The target is nucleoside diphosphate kinase from Methanothermobacter thermautotrophicus.

Target sequence: MEKSFVMLKPDAVKRRLAGRIIARFEDRGLKIVAFKMLQIPEDLAMEHYQEHREKPFFRDLVDYITSAPVIAMVIEGKDCISLIRKMVGATNPAEADLGTIRGDFALETGRNIIHASDSPESAEREIKLFFDESEICSYEMPDREMIYEE

Starting minibinder: QSPKEEFEEFTENQKEDVLDVFQYYIEGLKEEAEENGSEEAKEKAEILKELAKKLFDNPESYEKFLELIR

Backbone model:
């Protein structure tokens, strides 16, 4: 089963949207296999944003993500990387469809509440950055046959 | 490679990283304007807000952002 990385940004955490967003993934039939709230350490933030290392805003980006706690999670399901990005909606919440997380819970692009991995390669990298293998759980979903047609 | 061309090659998430730092700067300027009554900080925050709104449709906004924070 495919896995993706999702992170609730500081604005989602401060607005107390975590429960509602988590429920969206489980209501869709996706499986949460790792979940934690954390204050991102500086070295982790620098690695997460490594593509911007040479940019003049790199330090401020690191300062941004380390300024408040976030909620990180790993979600498992069939084709979940692309599905989760559809569930998140457009980057500009005013253009995100109703029914998407951003379309239902956000108004402004600078307050767009959630990060989701954009490819299998980025999902693998981000999962490994934020979670030890021991933090990723294996368990059976009792309702699997009601969700998948196997 | 120009900043405009660089931004066009970013993934959606890399573009969103730029928006996150826009918001970080805007919040800092709003706090400065409230604490000091600075009209300059207030005006700069409004410029950044307009650039952020246009960022995904107008890669020139990224060039202007880089010039503003230089």
């Amino acid at each position: 089963m495919e896995k993706s990385f999702v992170m609730l940004k500081p604005d989602a955490v401060k607005r107390r949207l975590a429960g509602r967003i988590i429920a969206r993934f489980e209501d869709r039939g996706l499986k949460i296999v790792a979940f934690k709230m954390l204050q991102i350490p500086e070295d982790l933030a620098m690695e997460h944003y490594q593509e911007h290392r040479e940019k003049p805003f790199f330090r401020d980006l690191v300062d941004y993500i380390t300024s408040a706690p976030v909620i990180a999670m790993v979600i498992e399901g069939k084709d979940c990387i692309s599905l989760i990005r559809k569930m998140v909606g457009a980057t500009n919440p005013a253009e995100a469809d109703l029914g998407t997380i951003r379309g239902d819970f956000a108004l402004e692009t600078g307050r767009n509440i959630i990060h989701a991995s954009d490819s299998p390669e980025s999902a693998e990298r981000e999962i490994k950055l934020f979670f030890d293998e021991s933090e990723i759980c294996s368990y059976e979903m009792p309702d699997r046959e009601m969700i998948y047609e196997e | 490679q120009s900043p405009k061309e660089e931004f066009e090659e970013f993934t959606e998430n890399q573009k969103e990283d730029v928006l996150d730092v826009f918001q970080y700067y805007i919040e800092g300027l709003k706090e400065e304007a409230e604490e000091n009554g600075s009209e300059e900080a207030k005006e700069k925050a409004e410029i950044l807000k307009e650039l952020a709104k246009k960022l995904f449709d107008n890669p020139e906004s990224y060039e202007k952002f880089l010039e503003l924070i230089r």

All structures and binding outcomes here come from computation, and none has been measured.

With the starting binder as the reference, what do the substitutions E6→W, E12→W and Q23→H do?

Prediction: The effect is strongly negative. The binder loses salt bridges from E6 to target K55 and from E12 to target R85. W12 lies against target R85 and D118, but a neutral ring cannot replace a charge pair, which may explain part of the loss.

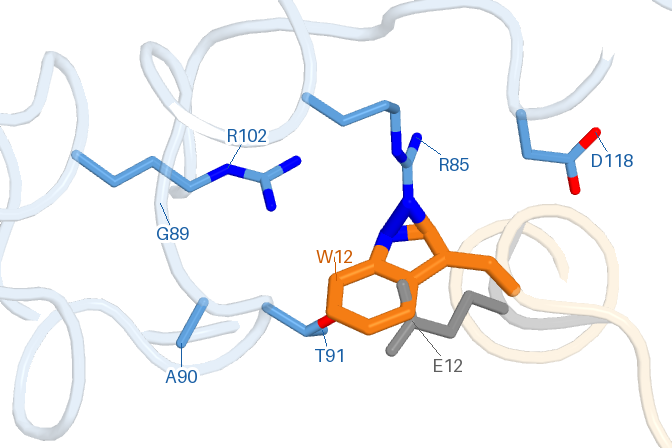
E12→W near target R85 and D118, with the old side chain gray, the new one orange and target residues blue. Dashes in these pictures mark polar contacts in a single prediction; only those that persist from model to model count as bonds in the text.

How does Y25→M fare on its own?

Prediction: The calculation favors it, and this design becomes the reference. Binder Y25 hydrogen-bonds to target D60, whereas methionine only rests against it. The bond appears dispensable, though the contacts do not explain the gain.

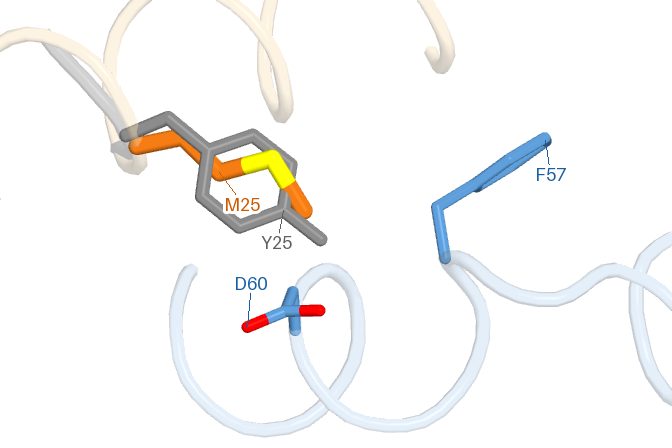
Y25→M beside target F57 and D60.

What follows from F56→E, F65→L and I69→D?

Prediction: The design is strongly disfavored. Binder position 56 trades packing on target T91 for a negative charge near target E95. In helix 4, L65 and D69 only graze target F57 and P56, respectively. Charge repulsion and thinner hydrophobic cover probably both hurt.

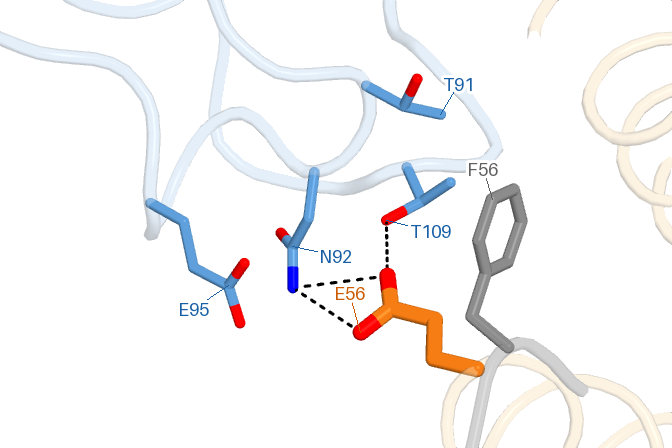
F56→E near target T91 and E95.

What is the effect of F10→M with E16→M?

Prediction: It is positive, making this the new reference. In the binder's loop, M10 keeps phenylalanine's contacts with target H52 and K55. M16 gives up a hydrogen bond to target T91 and a salt bridge to R102, settling against T109 and N112. This design alone cannot apportion the credit.

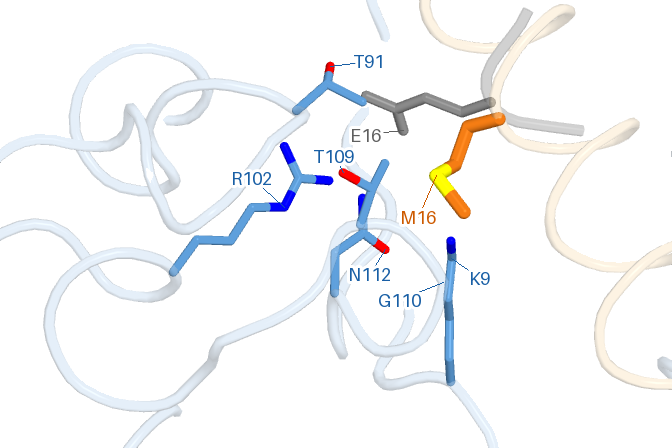
E16→M among target T91, R102, T109 and N112.

How do D17→I and F56→S compare with the reference?

Prediction: The calculation strongly disfavors them. In binder helix 2, I17 still touches target Y49 and L61 but cannot make aspartate's hydrogen bond to H52. The small S56 loses phenylalanine's contacts with target T91 and T109. Either loss could matter.

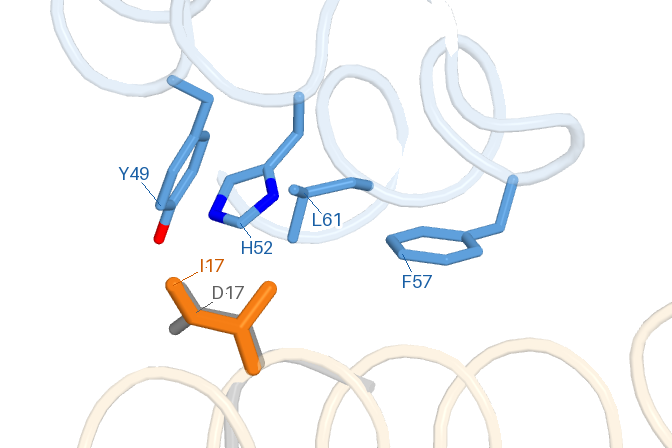
D17→I among target Y49, H52 and L61.

What happens with N13→Y, D17→E and Q23→F?

Prediction: The effect is strongly negative, and the binder cannot be placed reliably. In the reference, its N13 hydrogen-bonds to target R85 and the A116 backbone, and its D17 to target H52. Larger side chains may not suit these short polar links.

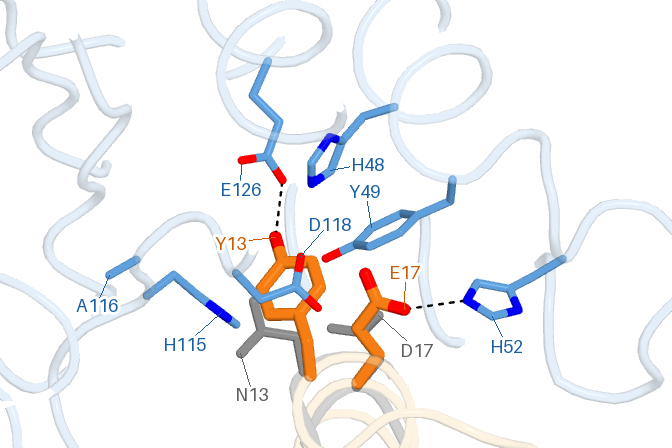
D17→E and N13→Y near target H52, A116 and D118.

What about E6→D, Q14→M and Q23→M?

Prediction: They are heavily disfavored, leaving the binding position uncertain. Binder Q14 hydrogen-bonds to target E51, a role methionine cannot fill, and a shorter acid at position 6 may struggle to reach target K55.

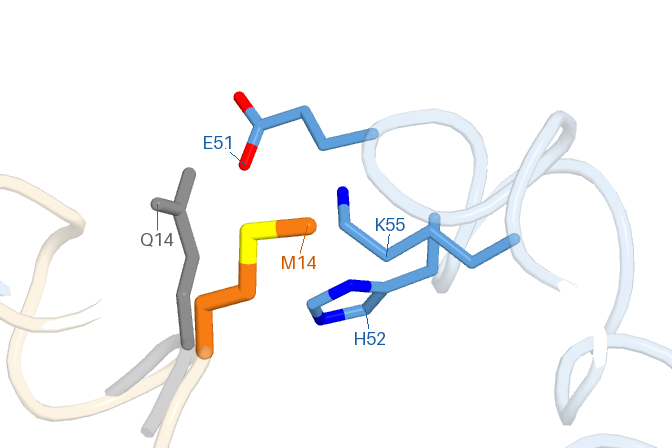
Q14→M overlaid on the reference pose, near target E51, H52 and K55.

How does the binder respond to T11→I, V18→I and M25→F?

Prediction: A large negative effect results, with no dependable pose. In the reference, binder T11 grazes target D118, V18 meets target F57, and M25 meets target D60. Each replacement is bulkier, so crowding is possible but unproven.

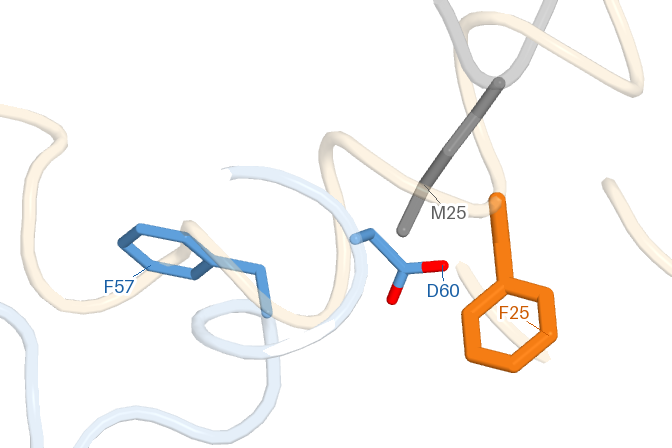
M25→F overlaid on the reference pose, beside target F57 and D60.

What do T11→Y, D17→H and E27→Q do together?

Prediction: The calculation strongly disfavors the design and finds no reliable placement. It removes two binder acids: D17, which bonds to target H52, and E27, which pairs with target R111. Losing these partners may contribute, as may the larger ring at position 11.

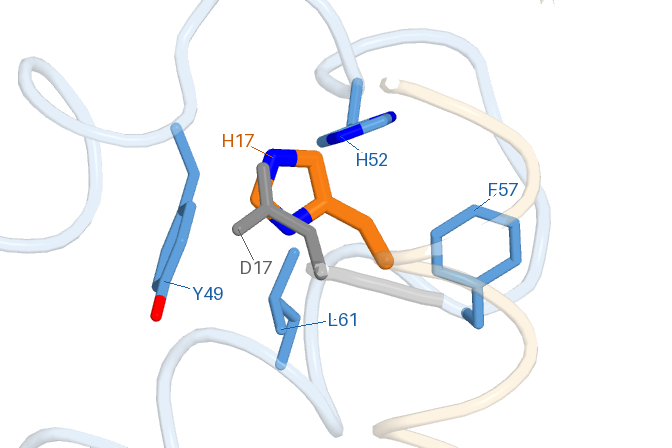
D17→H overlaid on the reference pose, near target Y49, H52 and L61.

What is the result of Q23→M with Y62→K?

Prediction: The effect is sharply negative, and the pose is unresolved. Binder Q23 lies against target G110, and binder Y62 against target F57. Replacing that aromatic neighbor with a charged lysine plausibly weakens the hydrophobic cluster, though neither substitution is isolated.

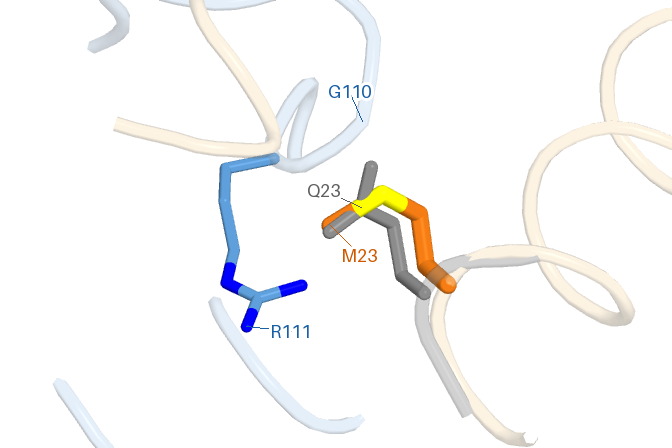
Q23→M overlaid on the reference pose, beside target G110 and R111.

How do V21→K and I69→F fare?

Prediction: The pair is strongly disfavored, with no trustworthy pose. Binder V21 nestles among target F57, D60 and L61, while binder I69 covers target P56 and F57. Lysine may bury a charge in this largely nonpolar patch, and phenylalanine may crowd it.

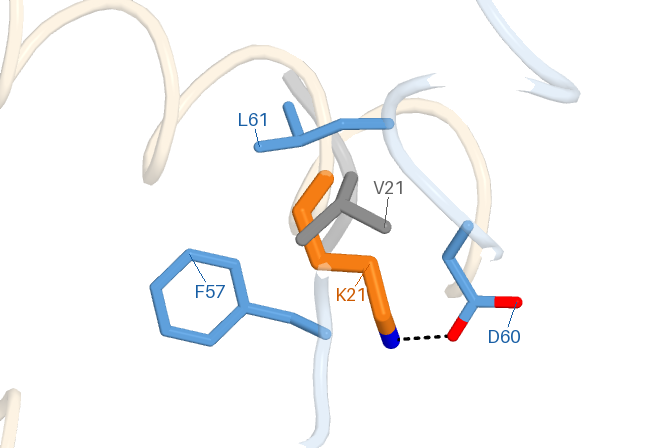
V21→K among target F57, D60 and L61.

What happens when M16→E restores the original residue?

Prediction: The effect is about neutral, and the reference keeps M16. Glutamate recovers its bonds to target T91 and R102 in place of packing on T109 and N112. Both arrangements seem acceptable, suggesting that F10→M supplied the earlier gain.

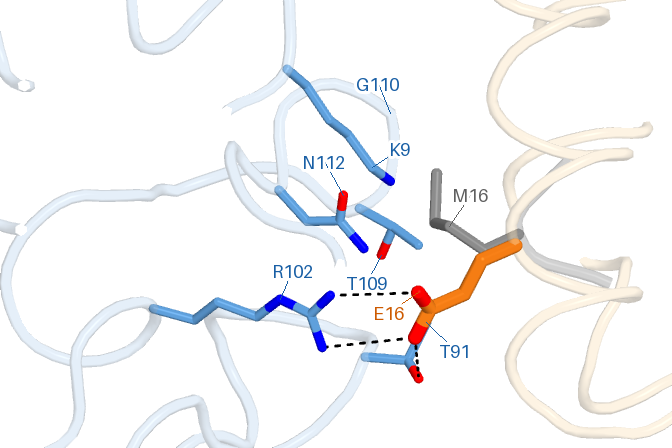
M16→E among target T91, R102, T109 and N112.

What comes of N13→L, D17→E and L66→F?

Prediction: The calculation strongly disfavors them and cannot settle on a pose. Leucine cannot make binder N13's hydrogen bonds, and glutamate lengthens the side chain facing target H52. Binder L66, which contacts target P56 and F57, also grows, so the cause remains ambiguous.

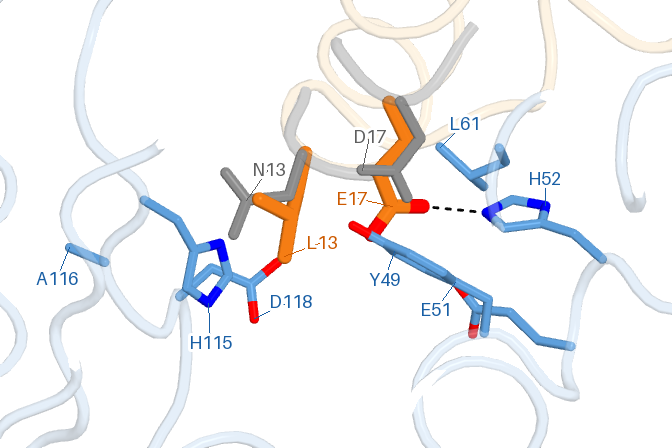
D17→E and N13→L near target H52, A116 and D118.

What does D17→Y do alone?

Prediction: Its effect is strongly negative. Tyrosine touches target Y49, L61 and H115 but loses the bond to H52, and binder M10 loses contact with target H52 and K55. Together with the other position 17 variants, this suggests that both aspartate's size and its bonding matter.

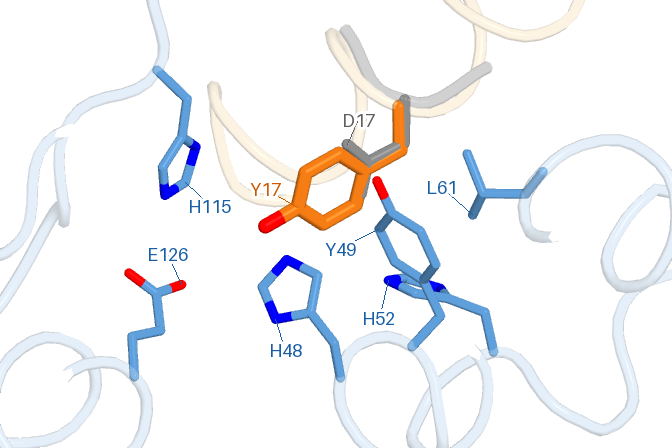
D17→Y among target Y49, H52, L61 and H115.

How do Q14→P, Y24→L and I69→V fare together?

Prediction: They are heavily disfavored, and no convincing pose emerges. Proline removes binder Q14's bond to target E51 and may distort helix 2. The other substitutions shrink side chains that cover target D63 and Y64 (position 24) and target P56 and F57 (position 69).

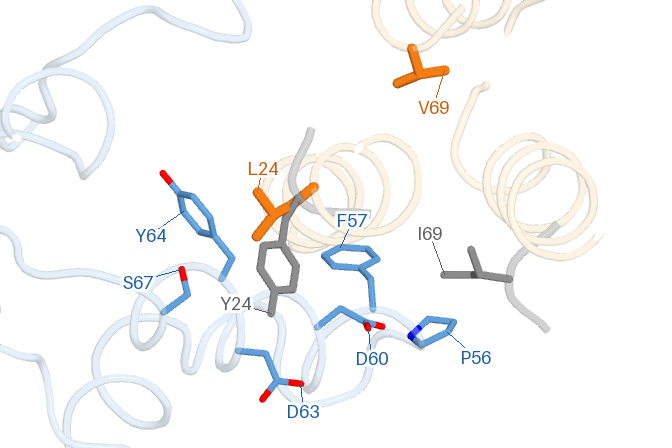
Y24→L and I69→V overlaid on the reference pose, near target P56, F57, D63 and Y64.

What is the effect of V21→I with I69→N?

Prediction: It is large and negative. Binder I21 retains valine's target neighbors, while N69 abandons target P56 and F57 for a hydrogen bond to D60. Lost hydrophobic cover is a plausible cause, although crowding at position 21 cannot be excluded.

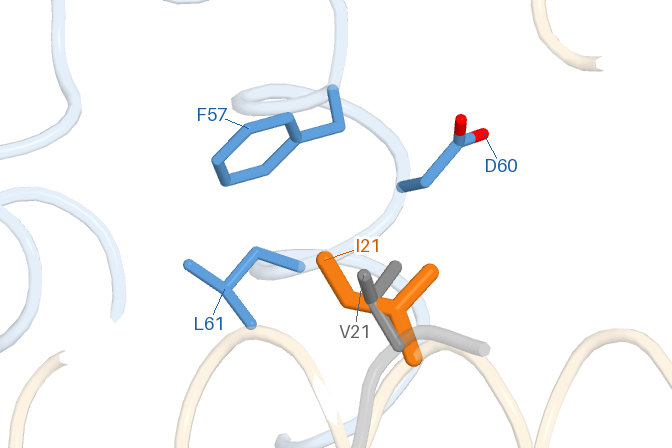
V21→I among target F57, D60 and L61.

What do M16→E, F22→M and F56→M yield?

Prediction: The calculation favors this design, which becomes the reference. Binder E16 again bonds to target T91 and R102, M56 keeps contact with T91, and position 22 has no steady target partner before or after. Since M16→E alone was neutral, the new methionines may be responsible, but the contacts do not show how.

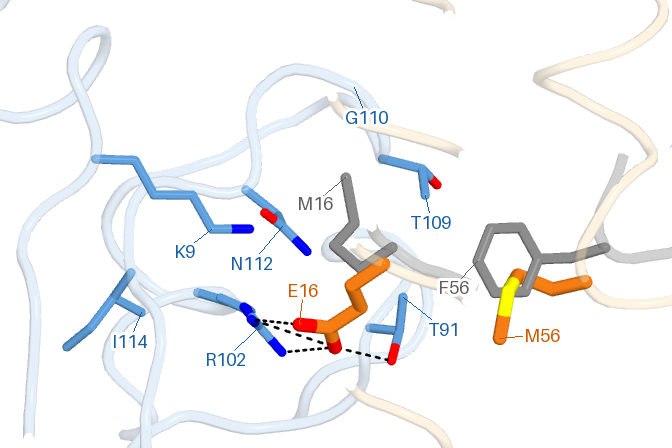
M16→E and F56→M near target T91, R102 and T109.

How do E16→S, L19→F and D20→S compare?

Prediction: The effect is roughly neutral, so the reference stands. The binder loses salt bridges from E16 to target R102 and from D20 to target K9. S16 hydrogen-bonds to target K9 and N112, perhaps compensating, while F19 keeps leucine's contact with target T109.

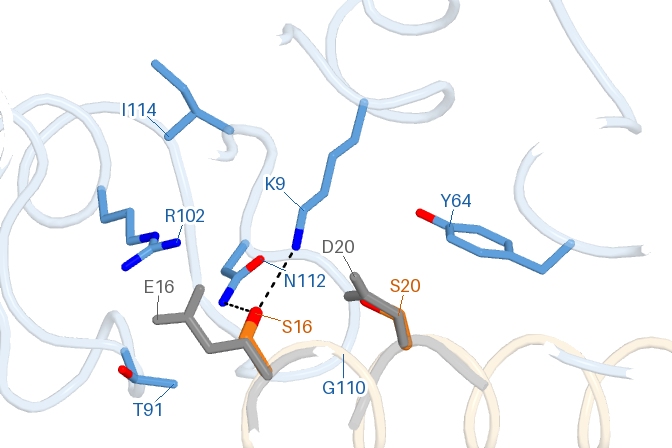
E16→S and D20→S near target K9, Y64, R102 and N112.

The best design overall carries F10→M, F22→M, Y25→M and F56→M, with E16 restored. The calculation strongly favors it over the start and models its interface with confidence.

Final sequence: QSPKEEFEEMTENQKEDVLDVMQYMIEGLKEEAEENGSEEAKEKAEILKELAKKLMDNPESYEKFLELIR

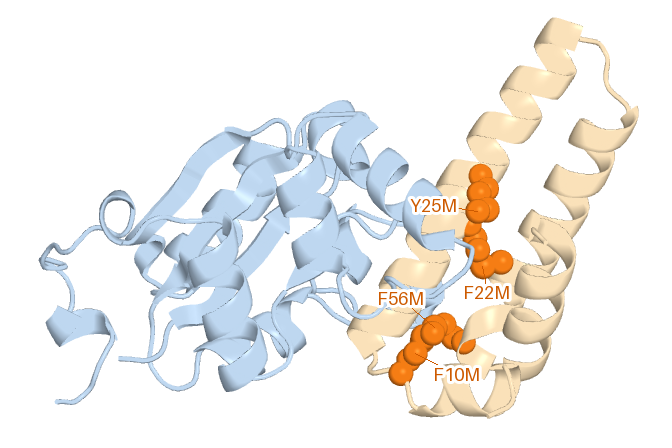
The final complex, with the target pale blue, the binder pale orange and side chains that differ from the start as orange spheres.

Against this target, the predictions favor a binder whose helix 2 combines short polar side chains with hydrophobic packing. The clearest preference is for aspartate at binder position 17, bonded to target H52. Binder V18, V21, Y62, F65, L66 and I69 form a nonpolar cluster around target F57 and P56 that appears worth preserving. So do the polar links from binder N13 to target R85 and A116, E12 to R85, and E27 to R111, along with Q14 beside target E51 and H52, although these were changed only in combinations.

Methionine is favored at binder position 25 and probably at 10, and is acceptable at 22 and 56. Position 16 tolerates glutamate, methionine or, with accompanying changes, serine. The predictions argue against replacing D17, putting charged or polar residues into the cluster around target F57, or adding an acid at binder position 56 near target E95.